The target was a glycosyl hydrolase family 2 sugar binding domain-containing protein from Planctomycetota.

Target sequence: MDRHRIYLRQPWIVSESREGKILQRRFHTPSGLTDRSRVWLILESVPAPADVQLNGRMISLEENRPNGGDQSVYRADITDLLDTSSNLVIIRFHFREASSQFGSVRKGSEELPGVGGKVYLEIWET

Starting antibody Fv, numbered sequentially along each chain: VH: EVQLVESGGGLIQPGGSLRLSCSASEFTFSNSIMTWVRQAPGKGLEWVSIIFYGGNTNYADSVKGRFSISRDDSRNTLYLQMNSLRAEDTAVYYCAREHLGDDPESVDFALGIWGQGTMVTVSS VL: QSALTQPPSASGSPGQSVTISCTGTRSDVGDYNYLSWYQQHPGKAPKLIISEVSKRPSGVPARFSGSKSGNRASLTVSGLQTEDEADYYCSSYDLWSNKGVFGTGTKVTVL

Predicted starting complex, target first:
């Protein structure tokens, strides 16, 4: 099984709502996808996300390995939700008290600003 | 120069249906978030409906269940199907394209390009 | 909910400044930068003049500026000119309901 990762690196647009922190990013659909390709959205080492929205559609994440709170992985198969070209992902975190020590703001960083952790696409060929 | 042109407005009785069209020159709709906005005579602007990349949609509560936004990327055309029309739906209807700002990684949800509008009158 | 609240009118003499307020909730204005301003002359389509609170799209004169503080956004037209006589609308977008909202509108008169 052949797979690779595409990180959704900074910049992310960060805002606060009354219900937590909200992060927004546009991304291009990966090139070279076939009808055997599966694309997973992966949130790694993040607080439990409250809501995730792709292209205006709320999506559900599965949690794979809670390790006593040090490493959390949340994921969804988004293959059938991708546009042919452009996509918009929006993530809200319940946790309003995420430390500003996490997720420093730095262009090109894999780290989510103000939250910490990473978001990437994982492409699987079956 | 990018232009949007609405059509399909007219006079209709309450309970009737109309389909509005919005045609674009010089760009491909498939890469754009599109919005319908209406304005009743002498009144302010009212947000009506949005369509995202990938075809997901949403509606103002006042039209939900009666109106349907769609697009045909092969024809480069946006549609608003309006059913069960009411007198309060009387308005000029504008289509609008998302603003393409300087930051390619984000969407600002502003409406950068507007058509000239098409008038819908719902009256007995 | 909720149209964003704007004063129904504002006026100024040529060369003066006019400031229009746009007041909403925290979820409409305070929490987000998805706030834009539109100018509409009679019988014409609206035109985007400010995006992201304070950014001017290409071709918009520098005399238009935007800002926000708390749940209030402001559009300022400095060096007022006769062609600035128009209706002005603010707008914001709620990410989770995926709905836009417009302000109630302000008619600017140039005296």
């Amino acid at each position: 099984m052949d797979r690779h990762r595409i990180y959704l690196r900074q910049p992310w647009i960060v805002s606060e709502s009354r219900e937590g922190k909200i992060l927004q990013r546009r991304f291009h659909t990966p090139s070279g996808l076939t009808d055997r390709s599966r694309v997973w959205l992966i949130l790694e080492s993040v607080p439990a996300p409250a809501d995730v929205q792709l292209n205006g559609r709320m999506i559900s994440l599965e949690e794979n390995r809670p390790n006593g709170g040090d490493q959390s992985v949340y994921r969804a198969d988004i293959t059938d939700l991708l546009d042919t070209s452009s996509n918009l992902v929006i993530i809200r975190f319940h946790f309003r008290e995420a430390s500003s020590q996490f997720g420093s703001v730095r262009k090109g960083s894999e780290e989510l600003p103000g939250v910490g952790g990473k978001v990437y696409l994982e492409i699987w060929e079956t | 120069e990018v232009q949007l042109v609405e059509s399909g407005g007219g006079l209709i009785q309450p309970g009737g249906s109309l389909r509005l069209s919005c045609s674009a020159s010089e760009f491909t709709f498939s890469n754009s978030i599109m919005t319908w906005v209406r304005q009743a005579p002498g009144k302010g602007l009212e947000w009506v409906s949005i369509i995202f990349y990938g075809g997901n949609t949403n509606y103002a509560d006042s039209v939900k269940g009666r109106f349907s936004i769609s697009r045909d990327d092969s024809r480069n055309t946006l549609y608003l199907q309006m059913n069960s029309l009411r007198a309060e739906d009387t308005a000029v209807y504008y289509c609008a394209r998302e603003h393409l700002g300087d930051d390619p990684e984000s969407v600002d949800f502003a409406l950068g390009i507007w058509g000239q509008g098409t008038m819908v009158t719902v009256s007995s | 909910q909720s149209a964003l609240t704007q004063p129904p009118s504002a006026s100024g003499s040529p060369g003066q400044s006019v400031t229009i307020s746009c007041t909403g909730t925290r979820s409409d204005v305070g929490d987000y930068n998805y706030l834009s301003w539109y100018q509409q002359h009679p019988g014409k389509a609206p035109k985007l003049i400010i995006s992201e609170v304070s950014k001017r799209p290409s071709g918009v004169p520098a005399r238009f500026s935007g800002s926000k503080s708390g749940n209030r956004a402001s559009l300022t037209v400095s060096g007022l000119q006769t062609e600035d006589e128009a209706d002005y609308y603010c707008s914001s977008y709620d990410l989770w309901s995926n709905k836009g909202v417009f302000g109630t509108g302000t008619k600017v008169t140039v005296l």

All structures and outcomes here were computed, and none was confirmed by experiment.

## Variant 1: light 96 and 98

The thing to know about light W96N + N98Q is that it was predicted to weaken binding sharply against the starting design, the first baseline. In CDR-L3, W96 had covered target I22, D51, Q53, M58, I90 and R92, while N98 hydrogen-bonded to target Q53 and the G56 backbone. The variant could not be placed reliably, perhaps because a small polar asparagine cannot replace a broad indole ring.

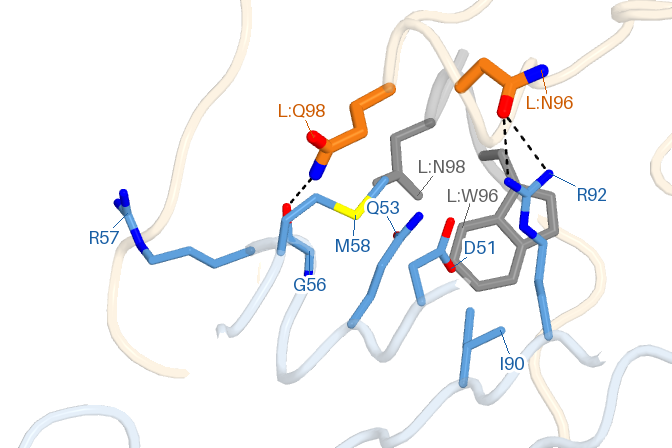
Light W96N + N98Q near target Q53, I90 and R92, with old side chains gray, new ones orange and target residues blue. The close-ups each come from a single predicted structure, whose polar contacts are dashed; the discussion ignores those that don't recur across predictions.

## Variant 2: heavy 52 and 99, light 34 and 96

A quick pass on heavy F52Y + H99G with light Y34S + W96I suggested much poorer predicted binding. Heavy F52 had rested on target N55 and G56, light Y34 had hydrogen-bonded to target Q24, and heavy H99 had no consistent partner. No dependable pose emerged. Isoleucine kept light 96 hydrophobic but gave up the flat ring, one of several possible causes.

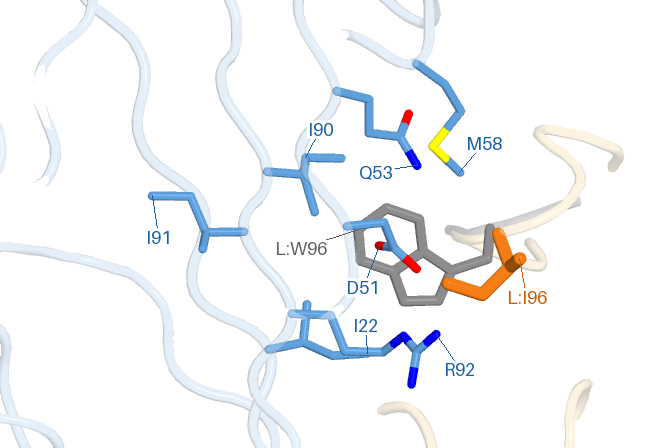
Light W96I beside target I22, M58, I90 and R92.

## Variant 3: heavy 31, light 26, 34 and 52

Heavy N31S with light R26N + Y34N + E52M came out better than the baseline in predicted binding. Light N26 gained a hydrogen bond to target R18, and removing the binder's arginine may have eased charge repulsion there. Light M52 brushed target I13, a plausible partner for a nonpolar side chain.

However, heavy 31 lost its hydrogen bond to target S85, light 34 lost its bond to target Q24, and light D31 lost its bond to the target R18 backbone. The contacts therefore explained the gain only partly. All four swaps entered the baseline.

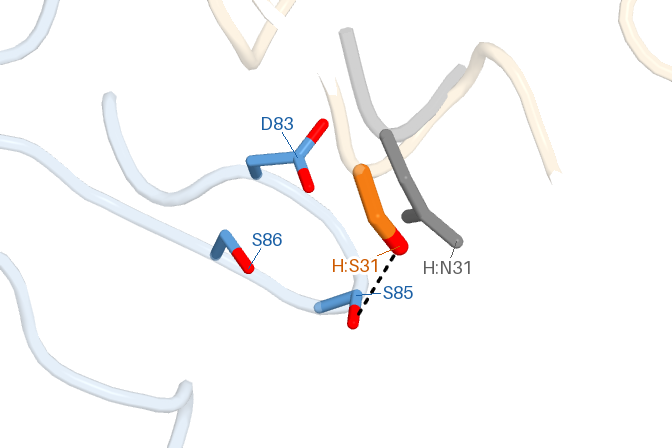
Heavy N31S beside target D83, S85 and S86.

## Variant 4: heavy 31 and 53

Heavy S31L + Y53F on the binder sent predicted binding far below the baseline. L31 settled against target S85. In CDR-H2, F53 kept the tyrosine's contacts with target N55, D83, S86, N87 and L88, but could only touch target R26 where the hydroxyl had hydrogen-bonded. That bond probably mattered, although leucine on a polar patch could also have cost something.

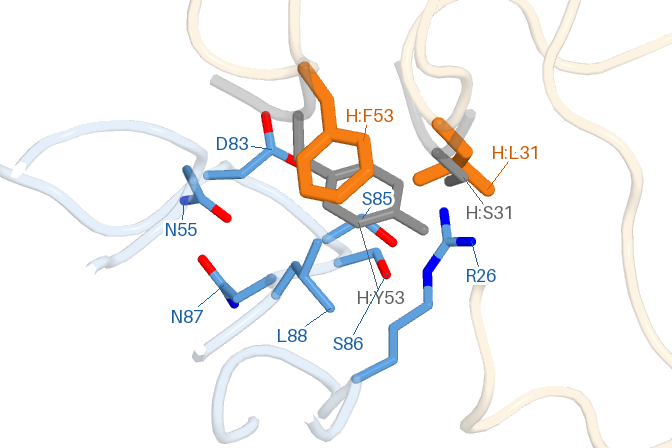
Heavy Y53F + S31L near target R26, S85 and L88.

## Variant 5: heavy 56 and 105

I'd call heavy N56D + E105D a loser for predicted binding, by a wide margin. N56 had hydrogen-bonded to the backbone of target N55 and G56. In CDR-H3, E105 had leaned on target R25 and paired backbones with target R26. The new pose was uncertain. Aspartate lacks asparagine's side-chain hydrogen-bond donor, which may have undone the contact at heavy 56.

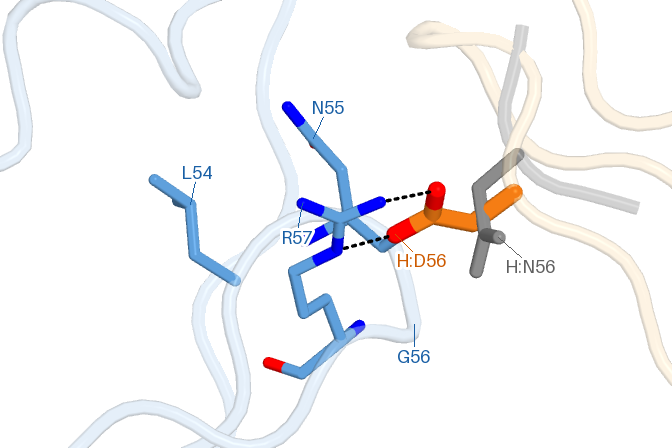
Heavy N56D beside target N55, G56 and R57.

## Variant 6: heavy 52, light 96

The point about heavy F52Y + light W96F is that it weakened the modelled interaction. Heavy Y52 met the same target residues as phenylalanine. Light F96 kept target R92 and reached I22, but gave up D51, Q53, M58 and I90. The smaller ring's reduced coverage was the likelier cause.

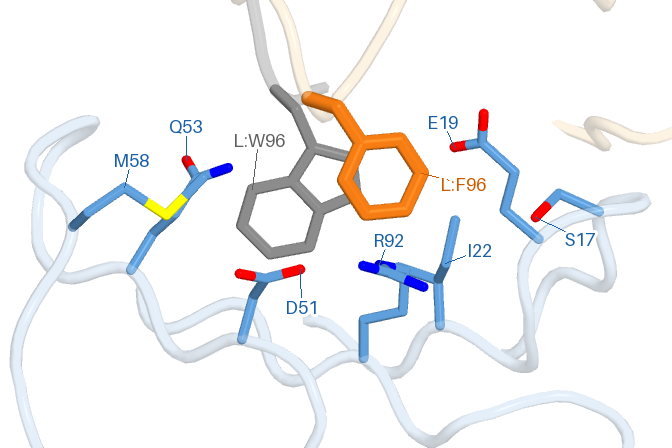
Light W96F near target I22, Q53, M58 and R92.

## Variant 7: heavy 31, light 95

At first pass, heavy S31Y + light L95N seemed to hurt predicted binding badly, leaving no trustworthy pose. Light L95 had lain against target I22, with a backbone hydrogen bond to target Q53. Asparagine would suit that isoleucine poorly, and tyrosine may have been too bulky where heavy S31 only grazed target S85 and S86.

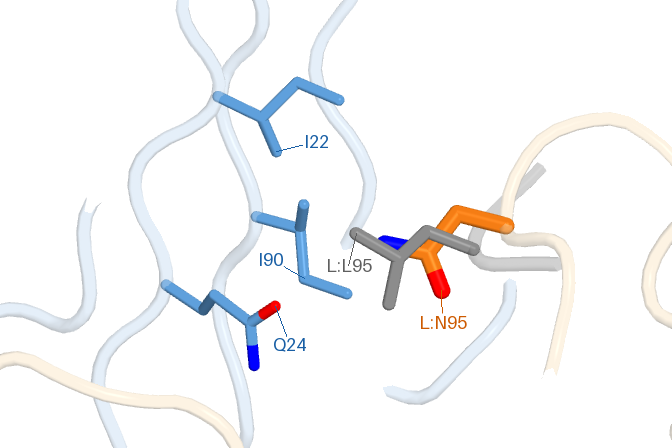
Light L95N, laid onto the earlier design's pose, near target I22, Q24 and I90.

## Variant 8: heavy 53 and 105, light 31 and 32

Against the baseline, heavy Y53N + E105R with light D31E + Y32L was computed to bind worse. Heavy N53 retained only target D83. Heavy R105 kept the backbone pairing, touched target P11 and bonded to the Q10 backbone, but brought a positive charge close to target R25. Light E31 stayed on target S17, while light L32 lost target I22. Lost aromatic packing and charge repulsion both plausibly contributed.

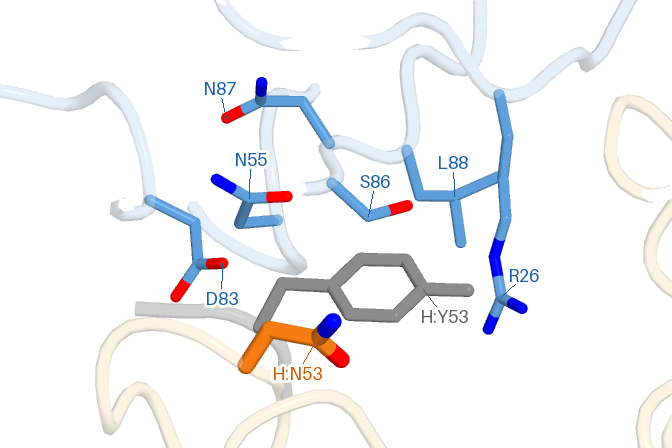
Heavy Y53N near target R26, D83 and L88.

## Variant 9: heavy 106, light 34

With heavy S106N + light N34I on the binder, predicted binding went up. Heavy 106 sat against target I13 before and after, and light I34 now skimmed I13 as well as target Q24. Elsewhere, heavy Y53 added packing against target R26, while light W96 left target Q53. Fuller coverage of the hydrophobic I13 may have helped, though the contact changes were modest. Both swaps were carried forward.

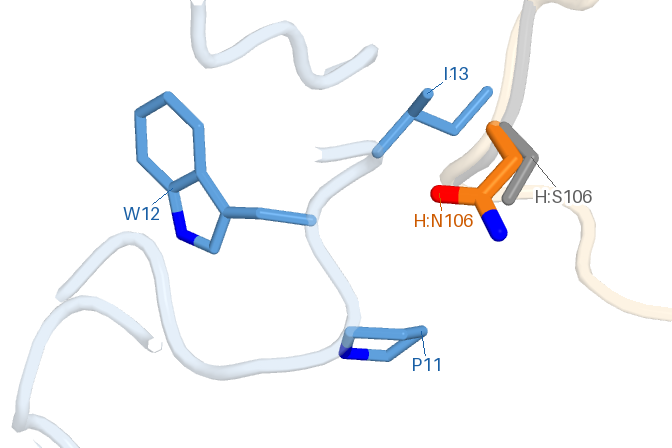
Heavy S106N beside target P11, W12 and I13.

## Variant 10: heavy 52 and 105

I'd count heavy F52I + E105D as a loss for predicted binding. I52 held target N55 but lost G56, where a flat ring probably fitted better. D105 kept the backbone pairing and formed a salt bridge with target R25, but no longer reached target P11. The new charge pair evidently did not make up for the other changes.

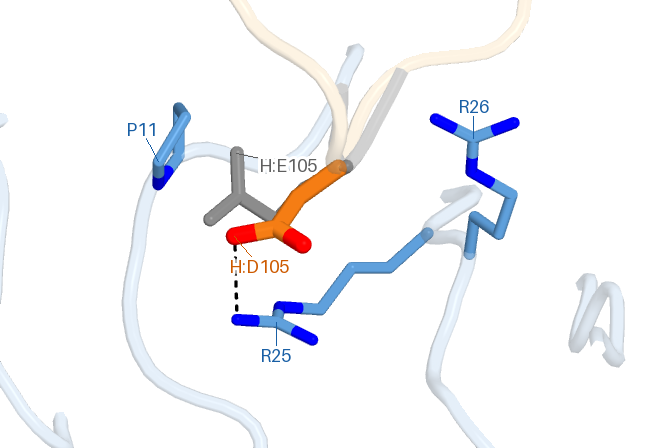
Heavy E105D beside target P11, R25 and R26.

## Variant 11: heavy 52 and 106, light 34 and 52

What matters about heavy F52Y + N106S with light I34S + M52E is that it greatly weakened the predicted interaction. Heavy Y52 added target L88 to its contacts, and heavy S106 still met target I13. Light S34 left I13 and Q24 and just grazed target S15, while light E52 made only a glancing contact with I13, where methionine had packed. This again suggested that I13 prefers nonpolar neighbours, without isolating a swap.

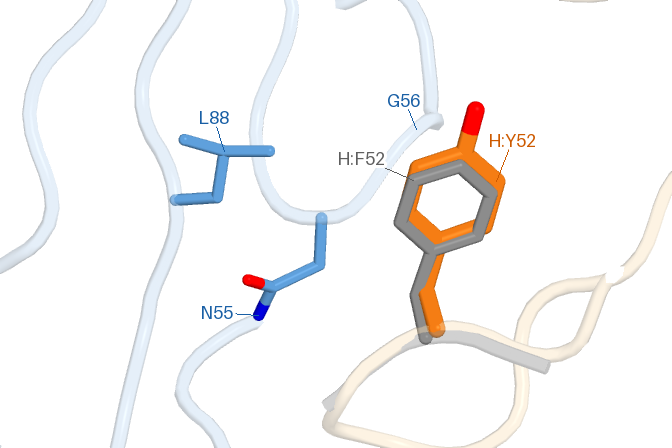
Heavy F52Y beside target N55, G56 and L88.

## Variant 12: heavy 31, 33, 52 and 53

A quick look at heavy S31N + I33G + F52Q + Y53Q showed a steep fall in predicted binding and no settled pose. N31 restored the starting residue, and G33 removed a side chain that had brushed target L88. The flexible glutamines replaced both CDR-H2 rings, probably sacrificing their packing along the target's N55 and D83 loops.

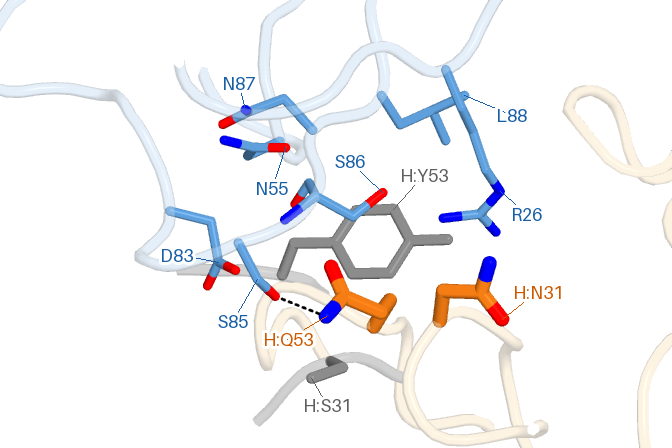
Heavy Y53Q + S31N near target R26, D83, S85 and L88.

## Variant 13: heavy 52, 53, 56 and 106

Heavy F52Y + Y53V + N56D + N106K compared far worse with the baseline in modelled binding, and its placement was unreliable. Valine could supply neither the tyrosine's reach nor its bond to target R26. D56 altered a residue that had bonded to target R57 and the N55 backbone, and K106 put a charge where asparagine had met target I13. Any of these could have contributed.

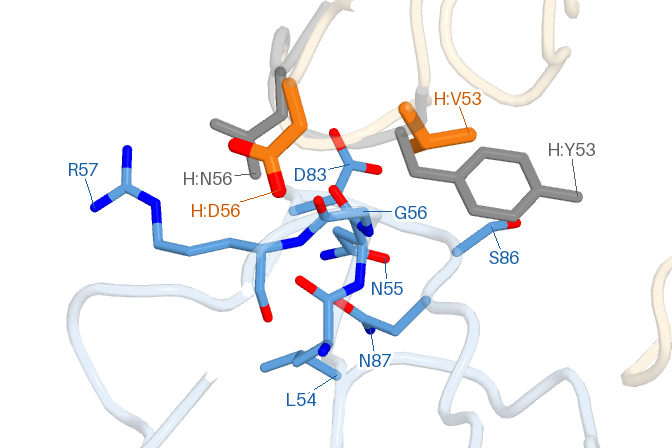
Heavy Y53V + N56D, laid onto the earlier design's pose, near target N55, R57 and D83.

## Variant 14: heavy 31, 56 and 106, light 33

Heavy S31R + N56L + N106L with light N33D took predicted binding well below the baseline, with no credible pose. Leucine could not make heavy N56's side-chain hydrogen bonds, and aspartate may have disrupted light N33's bond to the target V14 backbone. The effects of larger side chains at heavy 31 and 106 could not be separated from these.

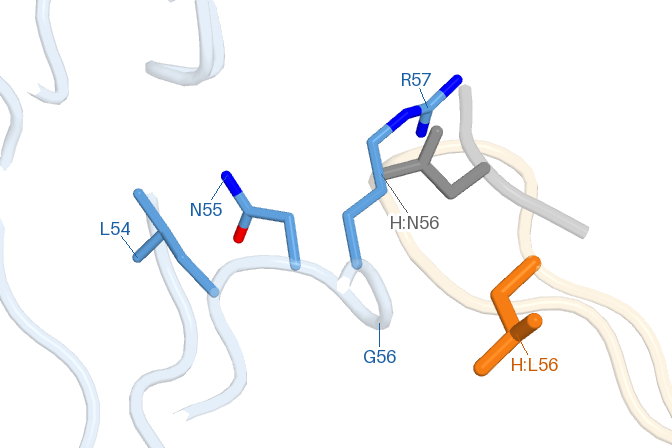
Heavy N56L beside target N55, G56 and R57.

## What the predictions favor

The best design was variant 9, carrying heavy N31S + S106N and light R26N + Y34I + E52M. It was predicted to bind far better than the start, with moderate confidence in the interface.

Final sequence: VH: EVQLVESGGGLIQPGGSLRLSCSASEFTFSSSIMTWVRQAPGKGLEWVSIIFYGGNTNYADSVKGRFSISRDDSRNTLYLQMNSLRAEDTAVYYCAREHLGDDPENVDFALGIWGQGTMVTVSS VL: QSALTQPPSASGSPGQSVTISCTGTNSDVGDYNILSWYQQHPGKAPKLIISMVSKRPSGVPARFSGSKSGNRASLTVSGLQTEDEADYYCSSYDLWSNKGVFGTGTKVTVL

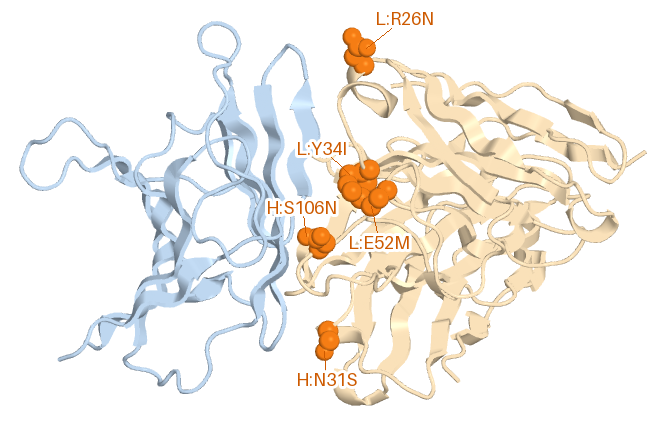
The whole final complex, with the target pale blue, the binder pale orange and side chains that differ from the start as orange spheres.

Every variant combined swaps, so single-position preferences remain inferences. The predictions favored phenylalanine at heavy 52 over target N55 and G56, tyrosine at heavy 53 bonding to target R26 and covering L88, and asparagine at heavy 56 beside target N55 and R57. CDR-H3 held target Q24 and R26 through the backbones of heavy P104, E105 and V107.

Around target I13, they favored asparagine at heavy 106 and nonpolar side chains at light 34 and 52. Light L95 on target I22 and the hydrogen bonds from light N33 and N98 looked worth keeping. So did light W96, although its only steady partner in the final model was target R92.

The predictions argued against shrinking the aromatics at heavy 53 and light 96, adding bulk at heavy 31, replacing the amide at heavy 56, or placing a positive charge beside target R25.